# An antibody Fv against an HMA domain-containing protein

The binder covered a surface of this HMA domain-containing protein formed by helices and their adjoining loops, with a histidine and nearby cysteines on one side and a patch of glutamates on the other. All structures here were modeled, so every effect on binding is a prediction rather than a measurement.

Target sequence: MSVSTYTVTGMTCGHCVSSVKEEVGEVPGVTGVDVDLQSGRVDVSGDPLDDAAIRAAIAEAGYEVAG

Starting Fv: VH: EVQLQQSGVELVRAGSSVKMSCKASGYTSKHSFMNWVKQRPGQGLEWIGYNYVKSGSTTYNEKFKGKTTLTVDKSSNTAYMQLRSLTSEDSAVYFCARHDVGLPVGDKYYWGQGTTLTVSS VL: DIQMTQIPSSLSASLGDRVSISCRASQDIYRSLNWYQQKPDGTIKLLIYFASNLDSGVPSRFSGSGSGTDYSLTISNLEQEDIATYFCQQDATDKWTFGGGTKLEIK

The predicted pose of the binder on its target:
Amino acid sequence: MSVSTYTVTGMTCGHCVSSVKEEVGEVPGVTGVDVDLQSGRVDVSGDPLDDAAIRAAIAEAGYEVAG
Amino acid sequence: EVQLQQSGVELVRAGSSVKMSCKASGYTSKHSFMNWVKQRPGQGLEWIGYNYVKSGSTTYNEKFKGKTTLTVDKSSNTAYMQLRSLTSEDSAVYFCARHDVGLPVGDKYYWGQGTTLTVSS
Amino acid sequence: DIQMTQIPSSLSASLGDRVSISCRASQDIYRSLNWYQQKPDGTIKLLIYFASNLDSGVPSRFSGSGSGTDYSLTISNLEQEDIATYFCQQDATDKWTFGGGTKLEIK
């Protein structure tokens, strides 16, 4: 079980958070997604974690990964 | 522009069930949340729950779990709310309210005109 | 759940007046706050989103401000069409909560 941390910009609301959780949660291997609205921190738990797929899911939800 | 058209006035007897609809027309975002809101006469607004339209998944206000079922039919762009075991406390106007998020649409909020439900004993 | 306290519950003012409505959240909502207008016929319309952004087509005499837990809606140069009930709503969580409403009358 691994945890990867992303900083996501553009989320301003609870539904913004929920759409990110839904999209990232569909990535194979992901078992948990924790999102902090204020900081934009997204912690993704799972095994295996595919970084490129997670980043693509965040972009699909309409947001950007910092860094 | 999204427009929300709700089903018509309902007059029903206590103990029965009712299912009302909210049809969206216009451009539809893939990241949409269809919310439902209750307003009793002379009272404020009380959130019931939503469907995430893409997946159909739901989140409920705990007060309304067991009372309501929220569904979406993506092929007709229509959301439904079923209320069961009706009592006079369920007499209210019910609104659908759609929230679109994420690029390219951004934060957009749309409200239906409301459906009046009257429950008779 | 985040509780929203809205003051006043009713307000009587004259045409041309400037009025303000207060909304306080039980915790920080990071400016994720909307203001709605409900006309006497029951129709609900968004006025302000994200604390201070005016929705398209809303007259500039409406403005929103605030941060943290304290927010306000200001209506300048009151017009007859502003007779309505106003609600704040927190949007910081996916479980919406509303203020109790402010009924505005023009005397």

Numbering is sequential along each chain. Binder residues are labeled VH or VL, and residues without a chain label belong to the target. Each design was made from the running best, initially the starting Fv.

## The helix face under VH

Once VH F33Y and VH G102S were made, the binder was predicted to grip the target more loosely than the running best. VH F33 had rested on H15, S18 and S19; tyrosine traded the S19 packing for hydrogen bonds to H15 and S19. VH S102 still bonded to Y63 and reached the A61 backbone. However, VH V101 lost its packing on H15 and C16, and VH D107 its bond to T12, which may have outweighed the new bonds.

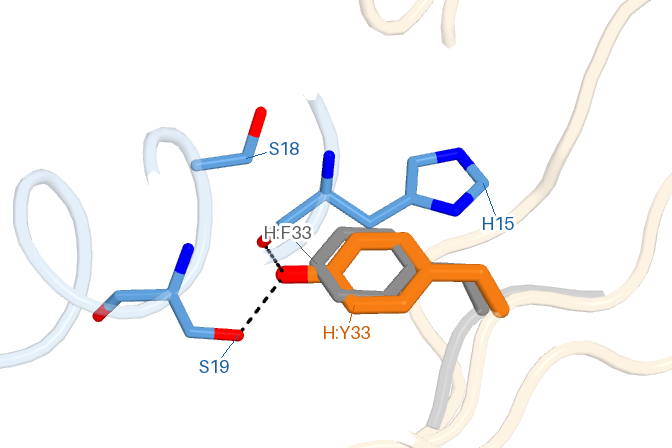
VH F33Y beside target H15, S18 and S19, with the old side chain gray, the new one orange and target residues blue. Only one of the repeated predictions is pictured each time, with dashes for its possible hydrogen bonds; only those that persist from model to model count as bonds in the text.

With VH F33G and VH S57K in place, the modeled binder fell far short of the running best. Glycine left no ring to cover the helix, and lysine, despite its complementary charge, lost the serine's hydrogen bond to E22. Bonds from VH Y52 to E23 and VL D94 to S18 also disappeared, suggesting a broadly loosened interface.

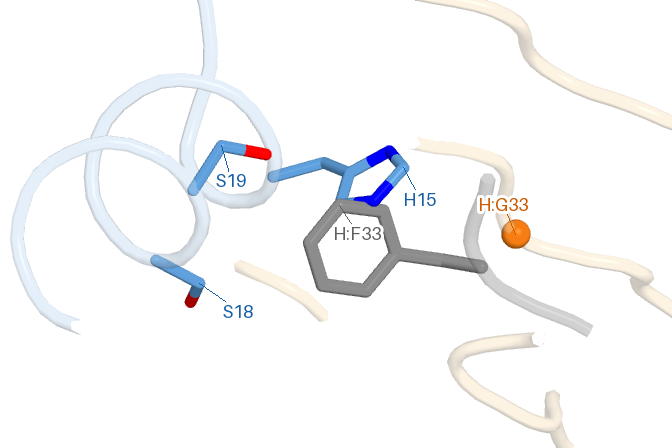
VH F33G with target H15, S18 and S19.

## The loop contacts and the acidic rim

The VL Y30K and VL S32T variant was dropped, with much weaker predicted binding. Lysine lay against Q38 as tyrosine had, but threonine lost the serine's hydrogen bond to the T12 backbone. Its extra methyl group may have fitted poorly, although neither replacement was tested alone.

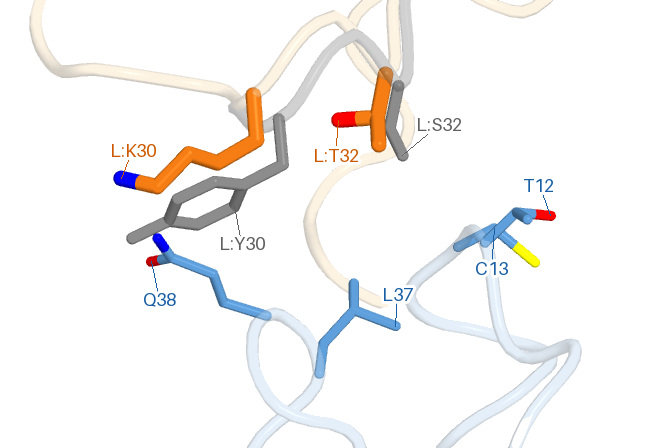
VL S32T and VL Y30K near target T12, C13, L37 and Q38.

After VH S57T and VL F50N, the expected grip was about as tight as that of the running best, which stayed. Threonine gave up the hydrogen bond to E22, and asparagine largely lost the ring's contact with T12. Neither interaction appeared essential.

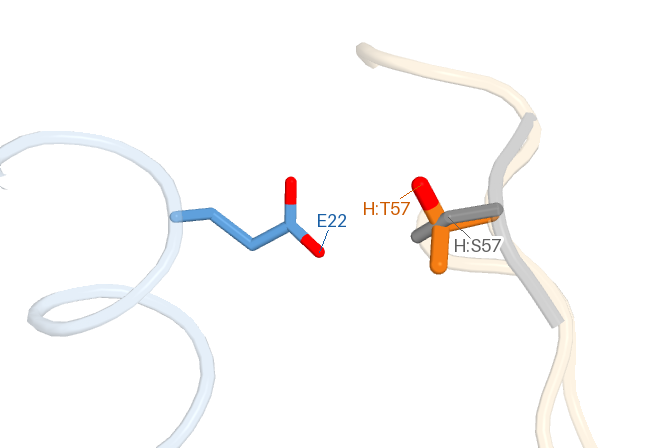
VH S57T beside target E22.

Carrying VH K30R and VH N35L, the binder matched the running best in the prediction and was not kept. Arginine preserved the salt bridge to E60 and added a bond to its backbone. Leucine packed against H15, which asparagine had only grazed, and VH Y50 gained a bond to S18. The contacts did not explain why these additions brought no benefit.

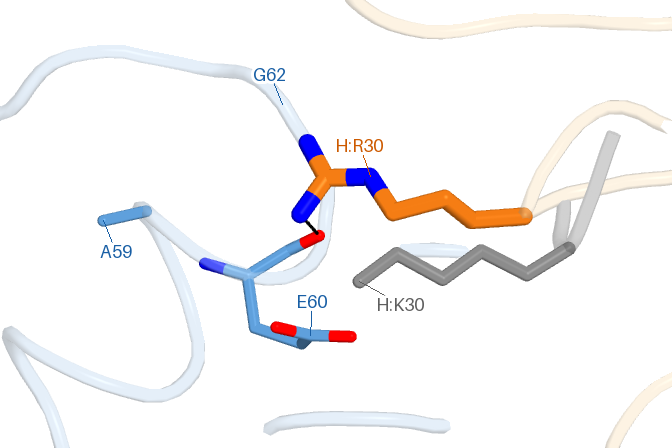
VH K30R with target A59, E60 and G62.

## The cysteine region and its surroundings

The VH V101E and VH D107N variant was predicted to bind far worse and was discarded. Glutamate retained valine's packing on H15 and C16 and added hydrogen bonds to S19 and Y63, while asparagine kept the bond to T12. The contacts alone did not account for the loss. One possibility was that burying a carboxylate in place of valine cost more than its bonds returned.

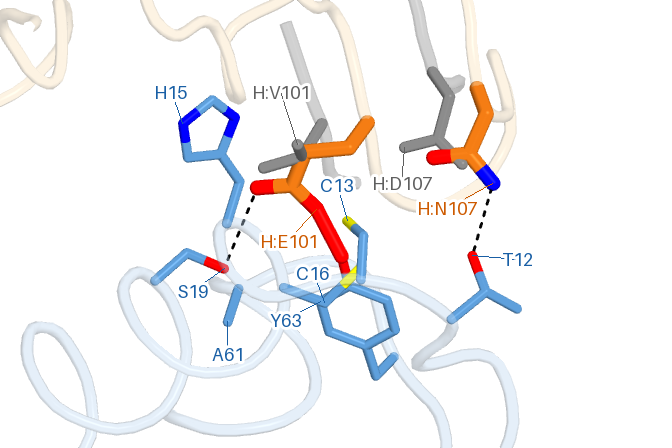
VH V101E and VH D107N among target T12, C13, H15, C16, S19, A61 and Y63.

Once VL Y30E and VL F50L were introduced, the computed grip was about the same, leaving the running best in place. Glutamate still lay against Q38 and leucine against T12, so neither site seemed to require an aromatic ring.

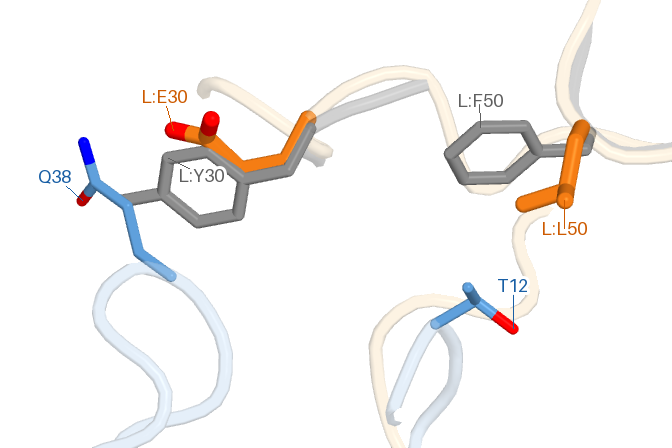
VL Y30E and VL F50L with target T12 and Q38.

With VH S57N and VH D107E, the binder was predicted to outperform the running best, and both were carried forward. Each longer side chain kept its hydrogen bond and added packing: asparagine on E22, and glutamate, still bonded to T12, on C13 and C16. VL D94 also gained a backbone hydrogen bond to H15. The extra reach plausibly improved the fit, but the credit could not be divided.

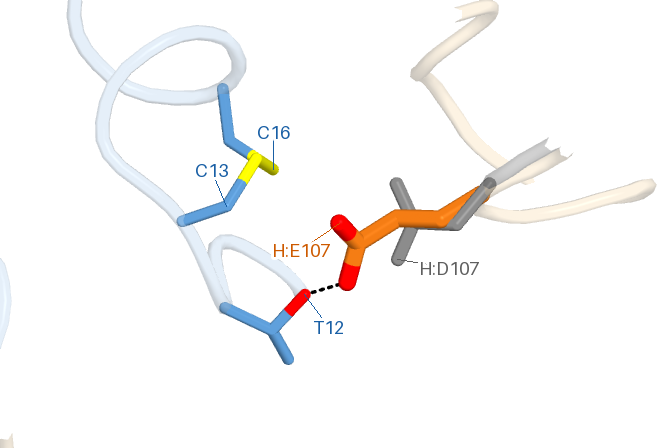
VH D107E beside target T12, C13 and C16.

The VH H31N variant had stronger predicted binding and became the running best. Histidine had bonded to the E60 backbone and packed on E60 and A61. The smaller asparagine kept that bond and the A61 contact while adding a hydrogen bond to S19, and VH K30 now packed on E60. An amide can both donate and accept hydrogen bonds, which probably suited this spot between the helices.

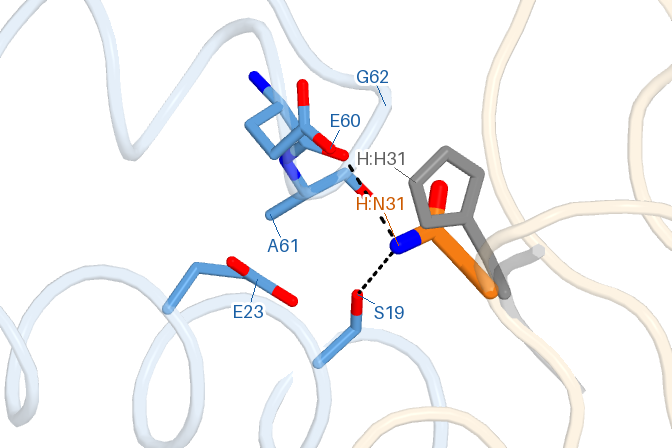
VH H31N amid target S19, E23, E60, A61 and G62.

## Around H15 and the neighboring loops

Once VH Y52E and VH V101I were made, the modeled grip was far looser than that of the running best. Tyrosine had packed on E22 and bonded to E23; glutamate did neither and put a negative charge beside E22. VH F33, VH K54 and VH S55 also lost contacts along that helix. Isoleucine kept valine's packing and reached Y63, so charge repulsion seemed the likelier cause.

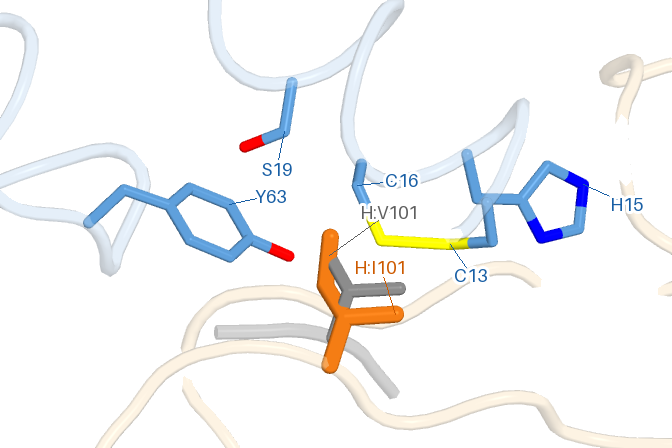
VH V101I with target C13, H15, C16, S19 and Y63.

With VH F33H alone, the binder was expected to underperform the running best. Histidine stayed against H15 and bonded to its backbone, but no longer covered S18 or S19. A hydrogen bond apparently could not make up for phenylalanine's broader nonpolar contact.

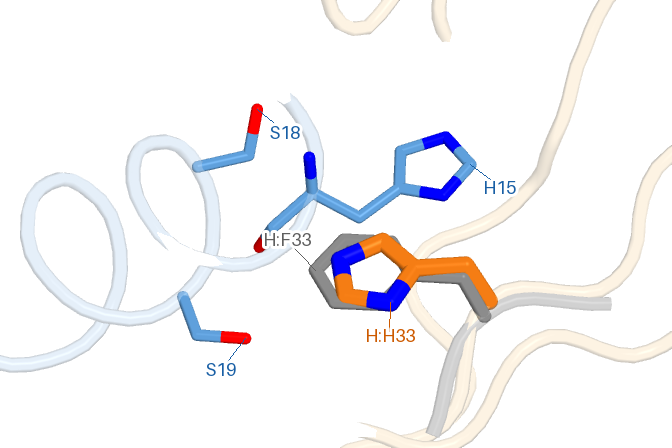
VH F33H beside target H15, S18 and S19.

The VH E107I and VL D94S variant was set aside, as its predicted binding was much worse. Isoleucine could not hydrogen-bond to T12 and scarcely reached C13 or C16. Serine lost the bonds that aspartate had made to H15 and S18. Polar anchors thus vanished from both chains, and either loss could have mattered.

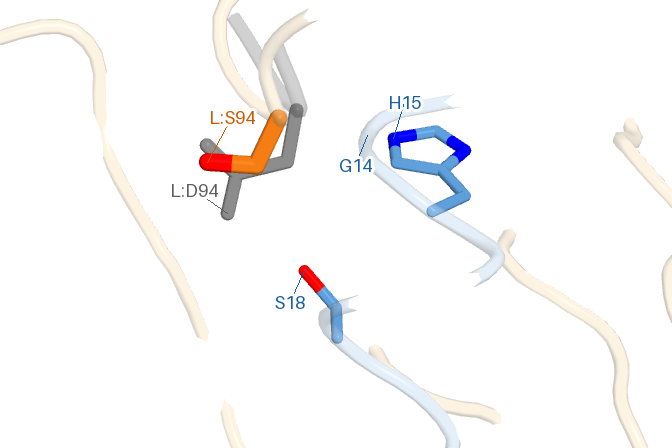
VL D94S near target G14, H15 and S18.

After VH L103K, the binder was predicted to hold the target about as tightly as the running best, and leucine was retained. The backbone hydrogen bond to G62 survived, and lysine added a salt bridge to E64. Such a pair at the edge of an interface may gain little because water competes for both charges.

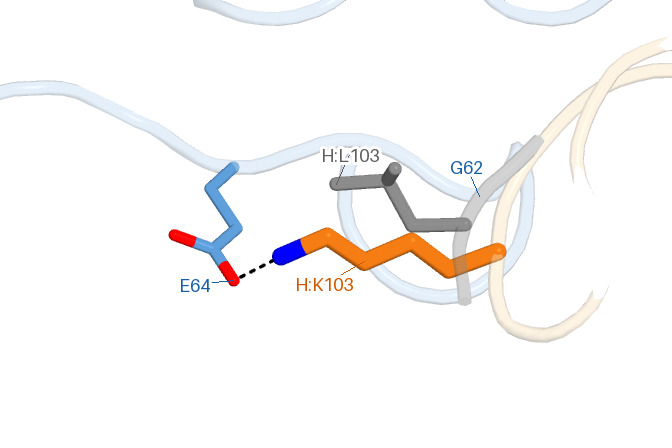
VH L103K with target G62 and E64.

## The T12 loop and the adjoining helix

With VL F50N on its own, the modeled binder equaled the running best and was not adopted. Asparagine again made little contact with T12, while VH L103 gained packing on Y63. This supported the view that the ring at VL 50 was dispensable.

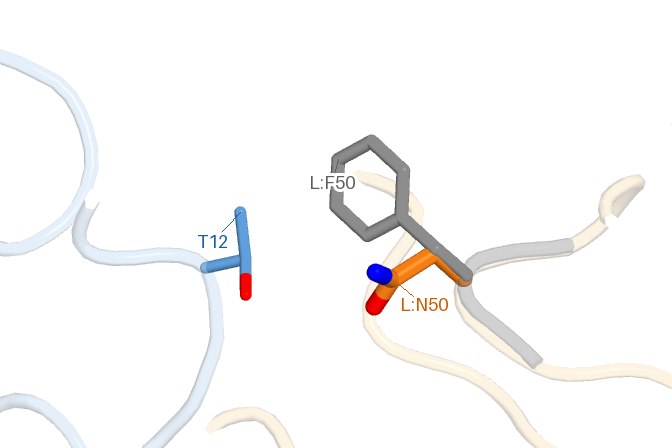
VL F50N beside target T12.

The VL F50H and VL D91S variant was predicted to bind better and became the running best. Histidine kept the packing on T12, serine kept the backbone hydrogen bond to G14, and VH L103 gained contact with Y63. That contact had also appeared with VL F50N to no advantage, so the contacts did not explain the gain. Removing a partly buried charge at VL 91 might have helped, but that replacement was not isolated.

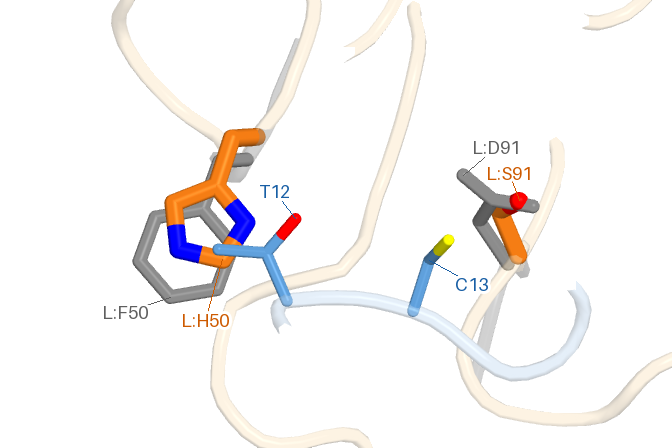
VL D91S and VL F50H near target T12 and C13.

Once VH Y50T and VH Y52W were made, the computed grip was far looser than that of the running best. Threonine was too short to maintain tyrosine's packing on H15. Tryptophan lay against S19 and E22 but lacked the bond to E23, and VH K54 and VH S55 lost contacts with those glutamates. New VH L103 packing on G62 and E64 evidently did not compensate.

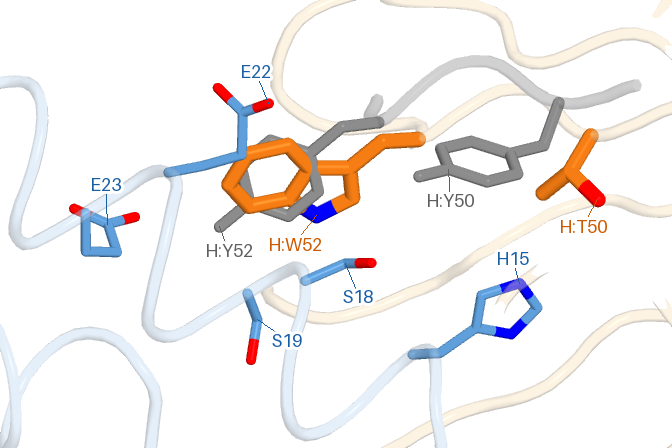
VH Y52W and VH Y50T along target H15, S18, S19, E22 and E23.

With VH F33Y and VL S91G in place, the binder was predicted to underperform the running best. Glycine preserved the backbone bond to G14, and tyrosine again exchanged S19 packing for hydrogen bonds. VH N31 lost its own bond to S19, while VH S55 and VH N57 lost contacts with E22. The added hydroxyl may have disturbed its neighbors, though an effect of the glycine could not be excluded.

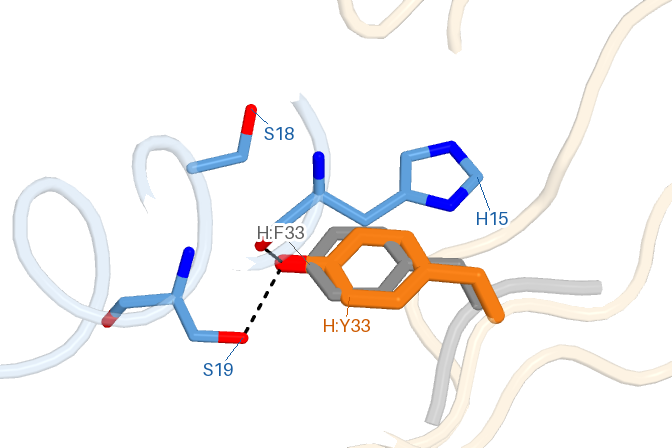
VH F33Y with target H15, S18 and S19.

## The whole interface

The best design overall carried VH H31N, VH S57N, VH D107E, VL F50H and VL D91S. It had a confidently modeled interface and was predicted to bind far better than the starting Fv.

Final Fv: VH: EVQLQQSGVELVRAGSSVKMSCKASGYTSKNSFMNWVKQRPGQGLEWIGYNYVKSGNTTYNEKFKGKTTLTVDKSSNTAYMQLRSLTSEDSAVYFCARHDVGLPVGEKYYWGQGTTLTVSS VL: DIQMTQIPSSLSASLGDRVSISCRASQDIYRSLNWYQQKPDGTIKLLIYHASNLDSGVPSRFSGSGSGTDYSLTISNLEQEDIATYFCQQSATDKWTFGGGTKLEIK

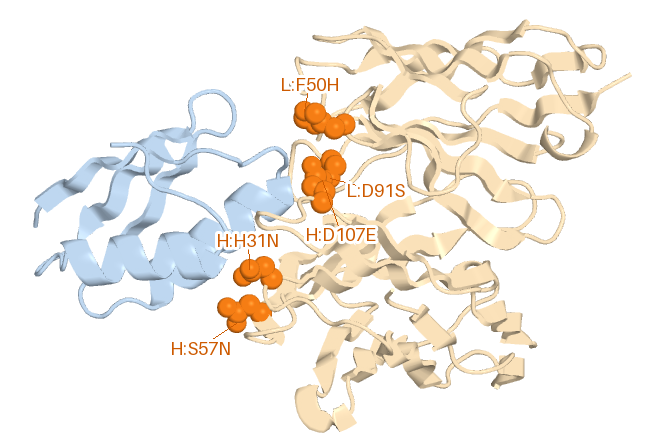
The final complex, with the target pale blue, the binder pale orange and side chains that differ from the start as orange spheres.

The predictions favored enclosing H15 with VH F33, VH Y50, VH H99, VH V101 and VL W96. Phenylalanine suited VH 33, since every design that replaced it fared worse. Around this core they favored polar side chains of suitable reach: asparagine at VH 31 for S19 and the E60 backbone, glutamate at VH 107 for T12 and the cysteines, serine at VL 32 for the T12 backbone, and aspartate at VL 94 for S18. The glutamates E22, E23 and E60 were best met by hydrogen-bond donors at VH 52, 55 and 57 and positive charges at VH 30 and 54. VL 50 and VH 103 tolerated change, and the best design had a small neutral residue at VL 91.

Although much of the evidence came from paired replacements, the predictions argued against acids at VH 52 or VH 101, against removing the tyrosines from VH 50 and VH 52, and against trading close packing on the helix for extra hydrogen bonds.